Side-chain changes in a minibinder for a MarR-type protein

The target is an HTH marR-type domain-containing protein from Bacillales.

Target sequence: MNPNDTFRKEPLGRLISYIHRSQQKYLSRSLGEYGIGGGGQYSFLKAILQSPGTTQEQLTCNLKFDKATTARSVKQLEEAGYIERRTDPDDRRSYLLYPTPKALEFHPVLQRFLDDSNAKMTRDLTDEEERQLILLLQKIRLDF

Starting binder: SLRAKIEKFEEDVEAGKLKPNQAFATYKQLDKEIEAEEAAAGDDNKERKAELVAFEKELNELLKLYVLMAQ

Predicted complex (target, then binder):
Amino acid sequence: MNPNDTFRKEPLGRLISYIHRSQQKYLSRSLGEYGIGGGGQYSFLKAILQSPGTTQEQLTCNLKFDKATTARSVKQLEEAGYIERRTDPDDRRSYLLYPTPKALEFHPVLQRFLDDSNAKMTRDLTDEEERQLILLLQKIRLDF
Amino acid sequence: SLRAKIEKFEEDVEAGKLKPNQAFATYKQLDKEIEAEEAAAGDDNKERKAELVAFEKELNELLKLYVLMAQ
């Protein structure tokens, strides 16, 4: 039996899914004591830190979540004191999202957890293997 | 005076003088003052209302700048 015949496209998709879920589980456990829930909430907080004054529509588009997930995550981050919404002066039915002082103080901690998860995931790779893996992943086409 | 206060806030943001709680407190106070002047302006005073919208936009941009600088 040829070992290479056991590798199919489904194994790639399952590997990616397993890696993603494992990282999410680690981050959710690590961030839970800071009031940040699961479902990728940390991604919304990080996006708002990187682009203060963004909208829920922009977050949905950029992070590729659905609108309901975006709205729920924004609401939960607001309830935890990490973000505030402000009325858009150009469209009073819309809100601009800003991090709070709490989020600014938390940002180094959040970044440390993100960096730690990535380091743990790649600890058995050489620097060249990690660089090549990143480049290969960036080549993957997602326009299905 | 509102313009002068916004210019003072801009100077303080650019100088890096403000701690996060100070910057957000200043923002909220100025936002409240803009709101009060909007409520006091007559519906037919379109020039003042447009000016107050511009102040709100300036204020929002200053808060954004502060947040980016504080990281």

Every structure and binding effect described here is computed, not measured.

Q: Binder Glu10 has no steady target contact, and Tyr66 only grazes target Leu104. Is predicted binding improved by changing Glu10 to Arg and Tyr66 to Phe?

A: It appears so, and this variant becomes the current lead, carrying both changes forward. Arg10 still has no steady partner and Phe66 still grazes Leu104, so the contacts explain neither the gain nor which change supplies it.

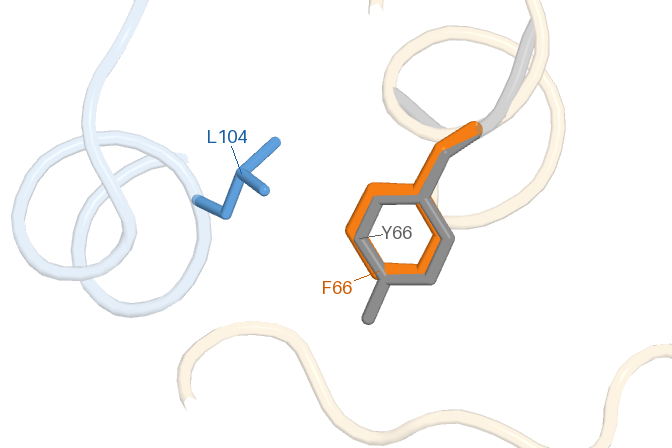
Tyr66 to Phe beside target Leu104, with the old side chain gray, the new one orange and the target blue. Here and below, any dashes link polar atoms that lie close in one sampled model; the text goes by what most predictions agree on, which may be fewer bonds.

Q: Binder Phe24 rests against target Glu84, Pro99, Thr100 and Pro101. Is it true that Phe24 to Tyr would impair recognition?

A: Not true; predicted recognition stays about steady, and the lead keeps Phe24. Tyrosine still meets Glu84, Thr100 and Pro101, and hydrogen-bonds to the Pro99 backbone. The shared aromatic ring probably does most of the work.

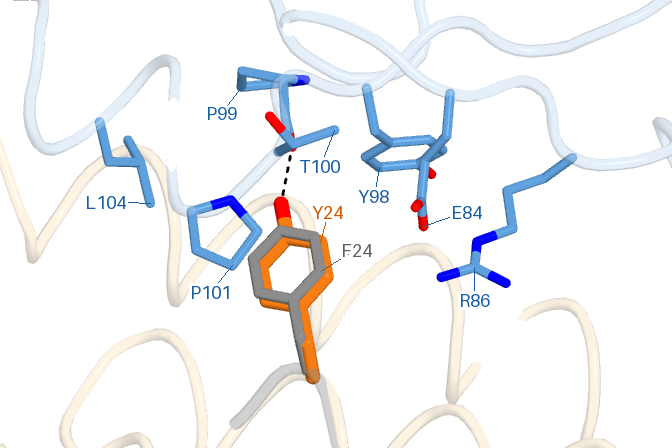
Phe24 to Tyr among target residues including Glu84, Pro99, Thr100 and Pro101.

Q: Binder Pro20 lies against target Pro101 and Leu104, while Phe66 skims Leu104. Would Pro20 to Trp with Phe66 to Tyr make binding weaker or stronger than the current lead's?

A: Much weaker, the prediction says. Trp20 keeps both partners and reaches target Glu105, so lost contacts are not the explanation. Proline's compact, rigid shape may matter, but the variant also reverses an earlier change, so the blame cannot be assigned.

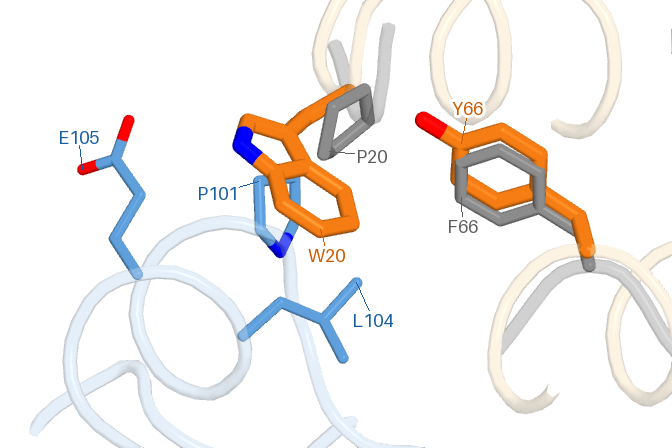
Pro20 to Trp and Phe66 to Tyr, with target Pro101, Leu104 and Glu105.

Q: Binder Phe24 covers target Glu84 and Pro99 through Pro101, and binder Tyr27 leans on target Arg86. What affinity change is expected for Phe24 to Ile with Tyr27 to Glu?

A: A large predicted decrease. Ile24 retains only Thr100 and Pro101. Glu27 forms a salt bridge with Arg86, as does binder Glu56 with target Arg92. These charge pairs may be unable to replace the ring's broad coverage, though neither change is tested alone.

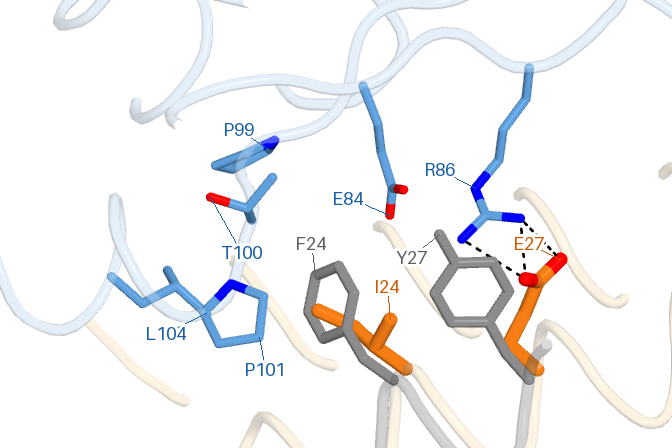
Phe24 to Ile and Tyr27 to Glu near target Glu84, Arg86 and Pro99 through Pro101.

Q: After Phe24 to Leu alone, replacing the ring on that same target patch, does the binder hold on more or less avidly?

A: Far less avidly, according to the computation. The variant cannot be placed reliably on the target, so its contacts are unknown. Leucine is hydrophobic too, which suggests that the patch needs a flat aromatic surface in particular.

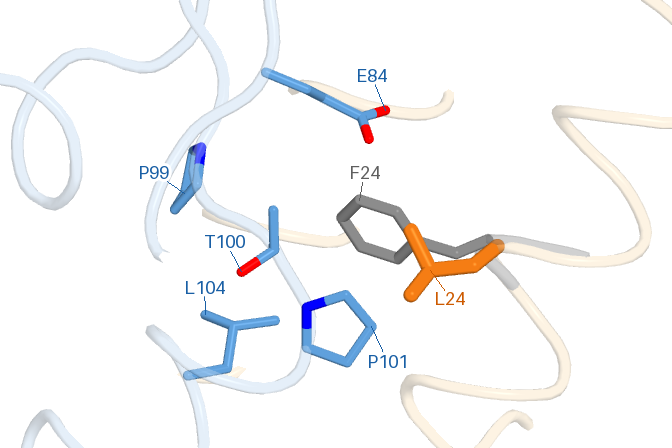
Phe24 to Leu, laid onto the current lead's pose, near target Glu84, Pro99 through Pro101 and Leu104.

Q: Binder Asp31 forms a salt bridge with target Arg86, and binder Leu68 touches target Pro52. Where does Asp31 to Ser with Leu68 to Phe stand relative to the current lead?

A: Far behind in predicted binding. Neither new residue keeps a steady target contact, although binder Glu38 and Glu56 both pair with target Arg92. Serine lacks the charge and phenylalanine may fit poorly beside Pro52; either or both could be responsible.

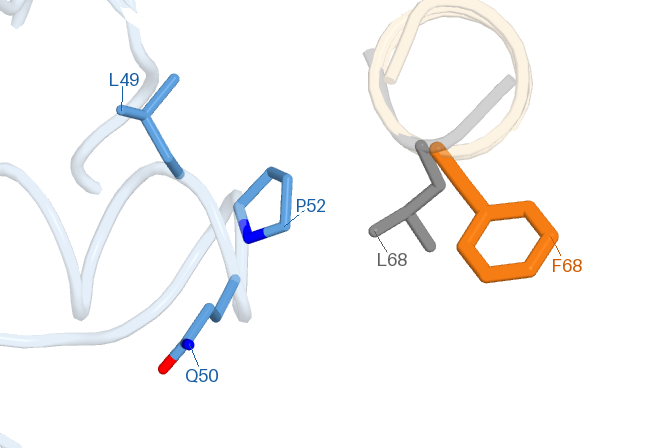
Leu68 to Phe with target Leu49, Gln50 and Pro52.

Q: Binder Lys57 lies along target Pro89 and forms a salt bridge with target Asp90. Is the binder improved by Lys57 to Ala?

A: It appears not; modelled binding worsens sharply. Alanine scarcely reaches Pro89 and cannot pair with Asp90. Lysine probably contributes through both its hydrocarbon stem and its charged tip.

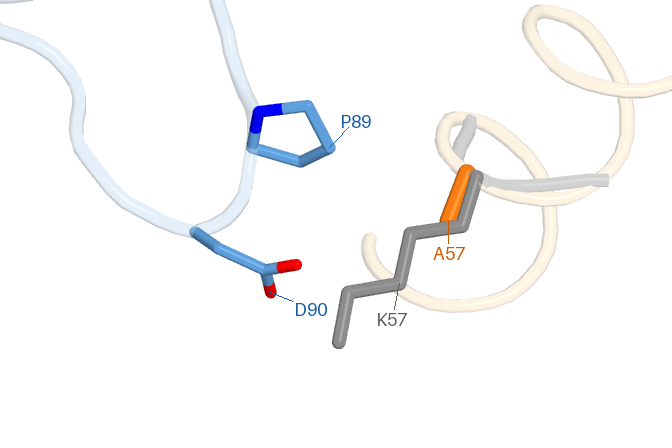
Lys57 to Ala with target Pro89 and Asp90.

Q: Binder Asn21 sits against target Pro101. Is it true that Asn21 to Gly would impair recognition?

A: Not true; computed recognition is about the same, and the lead is unchanged. Glycine only brushes Pro101, while binder Glu56 gains a salt bridge with target Arg92. The asparagine side chain seems to contribute little.

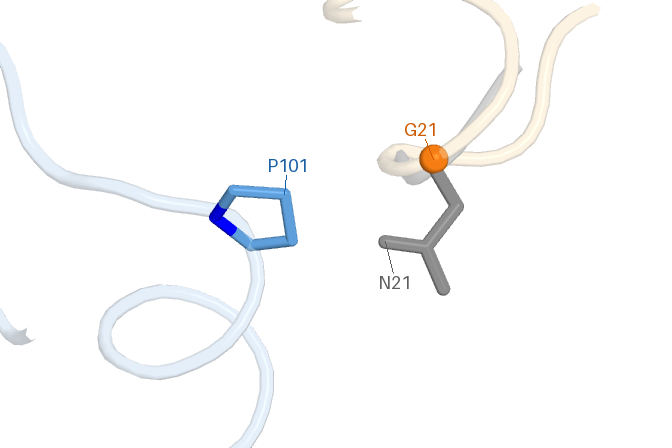
Asn21 to Gly beside target Pro101.

Q: Binder Val67, in the third helix, nestles among target Pro52, Pro99 and Leu104. Would Val67 to Leu make binding weaker or stronger?

A: Weaker, by prediction. Leucine keeps those partners and adds target Tyr98, but binder Phe24 loses its contact with Pro99 and binder Asn60 loses its backbone hydrogen bond to Tyr98. The larger side chain may push neighboring parts of the interface out of place.

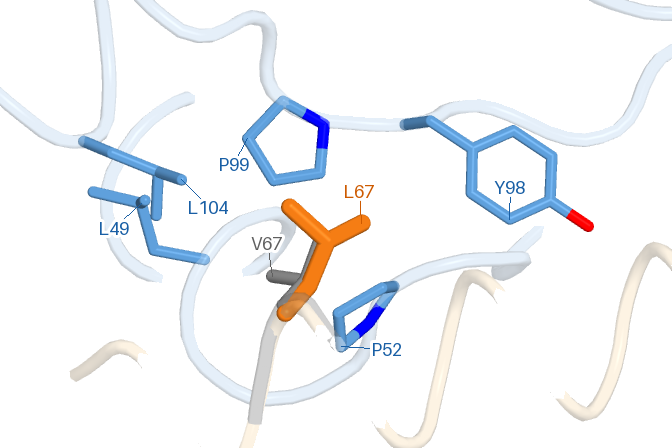
Val67 to Leu among target Leu49, Pro52, Tyr98, Pro99 and Leu104.

Q: Gln71, the binder's last residue, touches target Leu49 and His107, hydrogen-bonding to His107 and to the Leu49 backbone. What affinity change is expected for Gln71 to Tyr?

A: A predicted decrease. Tyrosine lies against target Leu104, His107 and Pro108 and hydrogen-bonds to the Leu104 backbone instead. Glutamine's flexible amide seems better suited to linking Leu49 and His107.

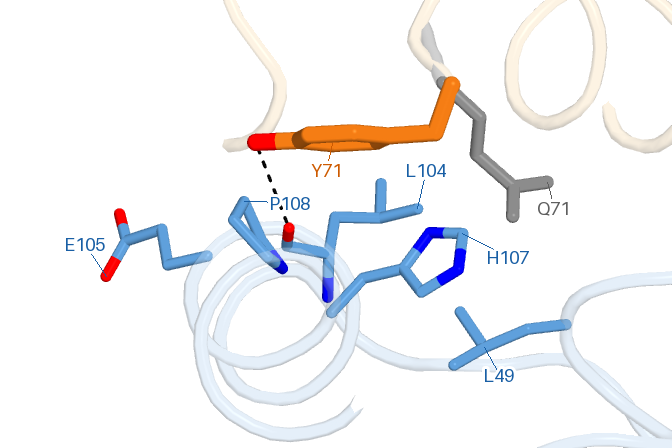
Gln71 to Tyr near target Leu49, Leu104, His107 and Pro108.

Q: Binder Asn21 contacts target Pro101. After Asn21 to Gln, is the target bound more or less avidly?

A: Apparently neither; modelled binding looks unchanged, and Asn21 stays. The longer amide also rests on Pro101, and its extra reach seems to offer nothing useful.

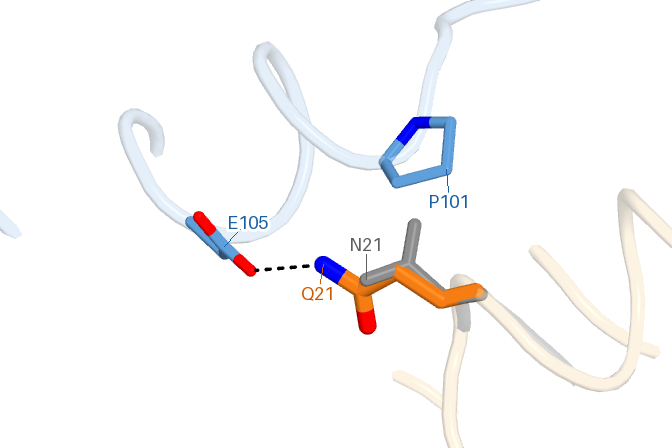
Asn21 to Gln with target Pro101 and Glu105.

Q: Binder Phe24 spans target Glu84 and Pro99 through Pro101, while binder Lys64 touches target Pro52. Where does Phe24 to Met with Lys64 to Glu stand against the current lead?

A: Far behind in computed binding, with no dependable bound arrangement. Losing the ring is a plausible cause, given the leucine variant at position 24, but the charge reversal at 64 may also contribute.

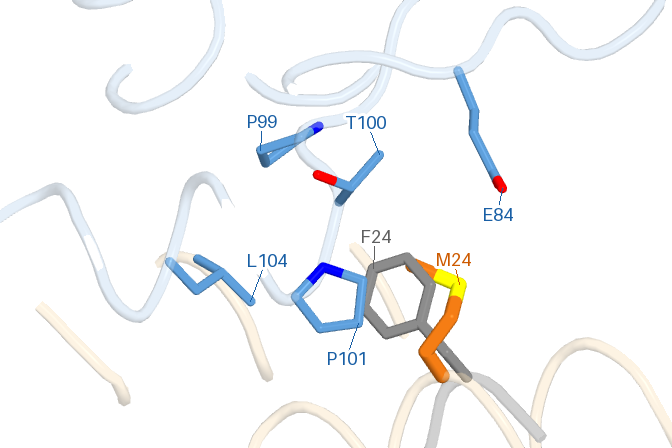
Phe24 to Met near target Glu84, Pro99 through Pro101 and Leu104.

Q: Binder Asn21 and Phe24 both meet target Pro101, with the ring also covering Glu84, Pro99 and Thr100. Is the binder improved by Asn21 to Leu with Phe24 to Tyr?

A: It appears not; predicted binding hardly changes, and neither change is kept. Leu21 rests on Pro101, while Tyr24 touches Glu84, Thr100 and Pro101 and this time hydrogen-bonds to Glu84. Again, keeping the ring seems to matter more than adding a hydroxyl.

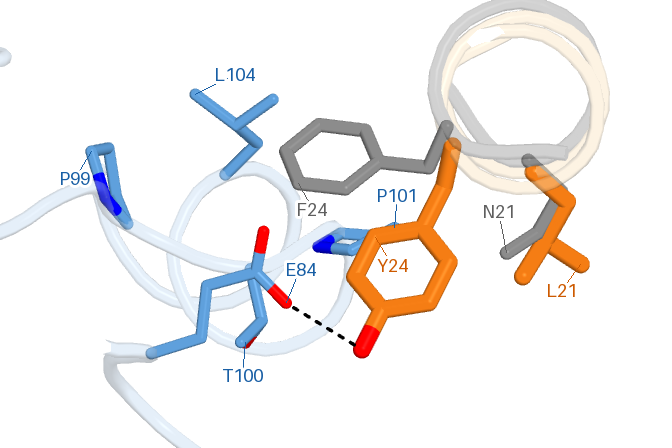
Asn21 to Leu and Phe24 to Tyr near target Glu84 and Pro99 through Pro101.

Q: Binder Ala70 makes only glancing contact with target Leu104. Is it true that Ala70 to Arg would impair recognition?

A: True, recognition is predicted to suffer. Arginine makes fuller contact with Leu104, but binder Gln71 no longer lies against target Leu49. Added bulk here may disturb the neighboring glutamine.

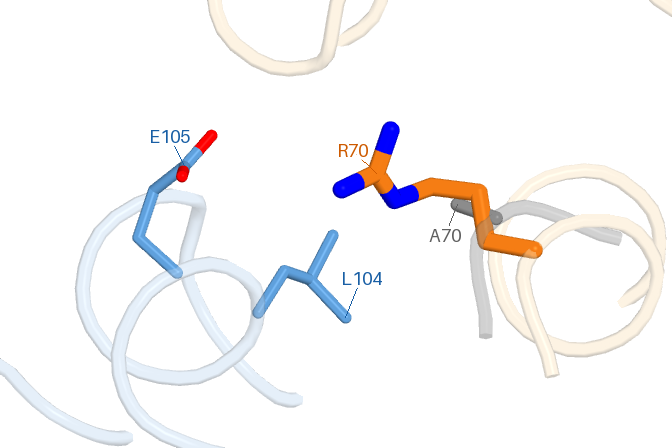
Ala70 to Arg with target Leu104 and Glu105.

Q: Binder Lys57 touches target Pro89 and pairs with target Asp90. Would Lys57 to Ile make binding weaker or stronger than the current lead's?

A: Weaker is the expectation. Isoleucine preserves the Pro89 contact but loses the salt bridge. The drop is smaller than with alanine, suggesting that both packing and charge count.

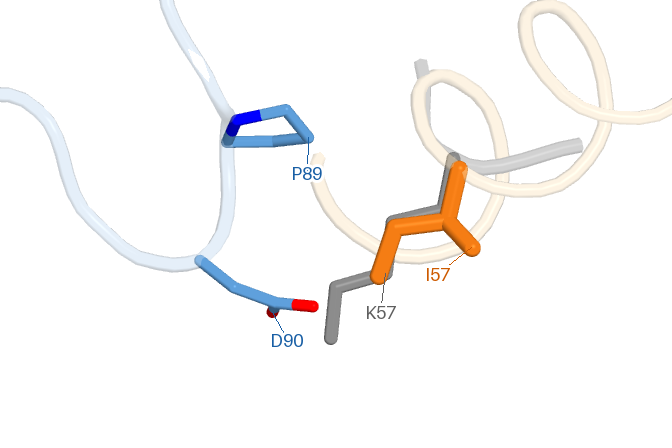
Lys57 to Ile with target Pro89 and Asp90.

Q: Binder Tyr27, in the second helix, leans on target Arg86. What affinity change is expected for Tyr27 to Val?

A: A predicted increase, making this variant the current lead. Valine hardly reaches Arg86, but binder Asn60 gains contact with target Leu96 and a hydrogen bond to the backbone of target Thr87. Removing the bulky ring may let the surfaces settle closer. Binder Glu56 also pairs with target Arg92, though that bridge appears in unimproved variants too.

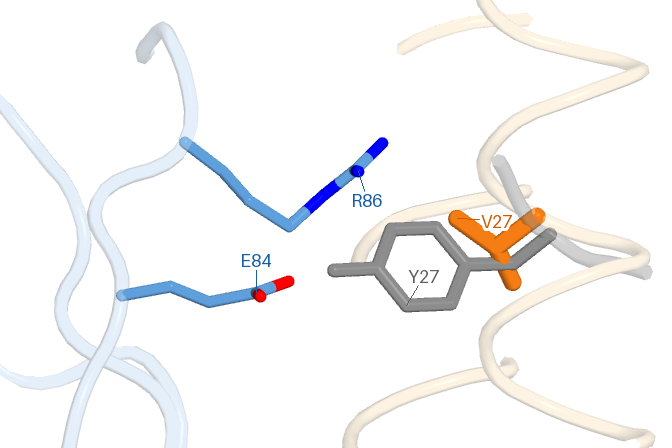
Tyr27 to Val with target Glu84 and Arg86.

The best design overall combines Glu10 to Arg, Tyr27 to Val and Tyr66 to Phe. It is predicted to bind far better than the start, with a confidently modelled interface.

Final binder: SLRAKIEKFREDVEAGKLKPNQAFATVKQLDKEIEAEEAAAGDDNKERKAELVAFEKELNELLKLFVLMAQ

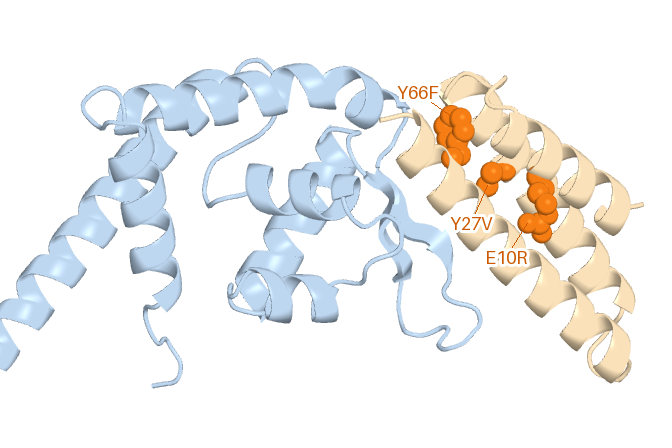
The final complex, with the target pale blue, the binder pale orange and the changed side chains Arg10, Val27 and Phe66 as orange spheres.

On the binder's second helix, the predictions favor an aromatic ring at position 24, Phe or Tyr, against target Glu84 and Pro99 through Pro101. Every variant lacking that ring fares far worse. They prefer valine to tyrosine at 27, while position 21 tolerates varied side chains. Pro20 and Asp31, the latter paired with target Arg86, look worth keeping, although each is changed only alongside another residue.

Along the binder's third helix and tail, the predictions favor lysine at 57 for target Pro89 and Asp90, a compact valine at 67 among target Pro52, Pro99 and Leu104, and glutamine at 71 for target Leu49 and His107. Less directly, they support preserving binder Asn60's hydrogen bonds and keeping Lys64 and Leu68 against target Pro52. They discourage extra bulk at 67, 70 and 71, where new contacts come at the cost of existing ones.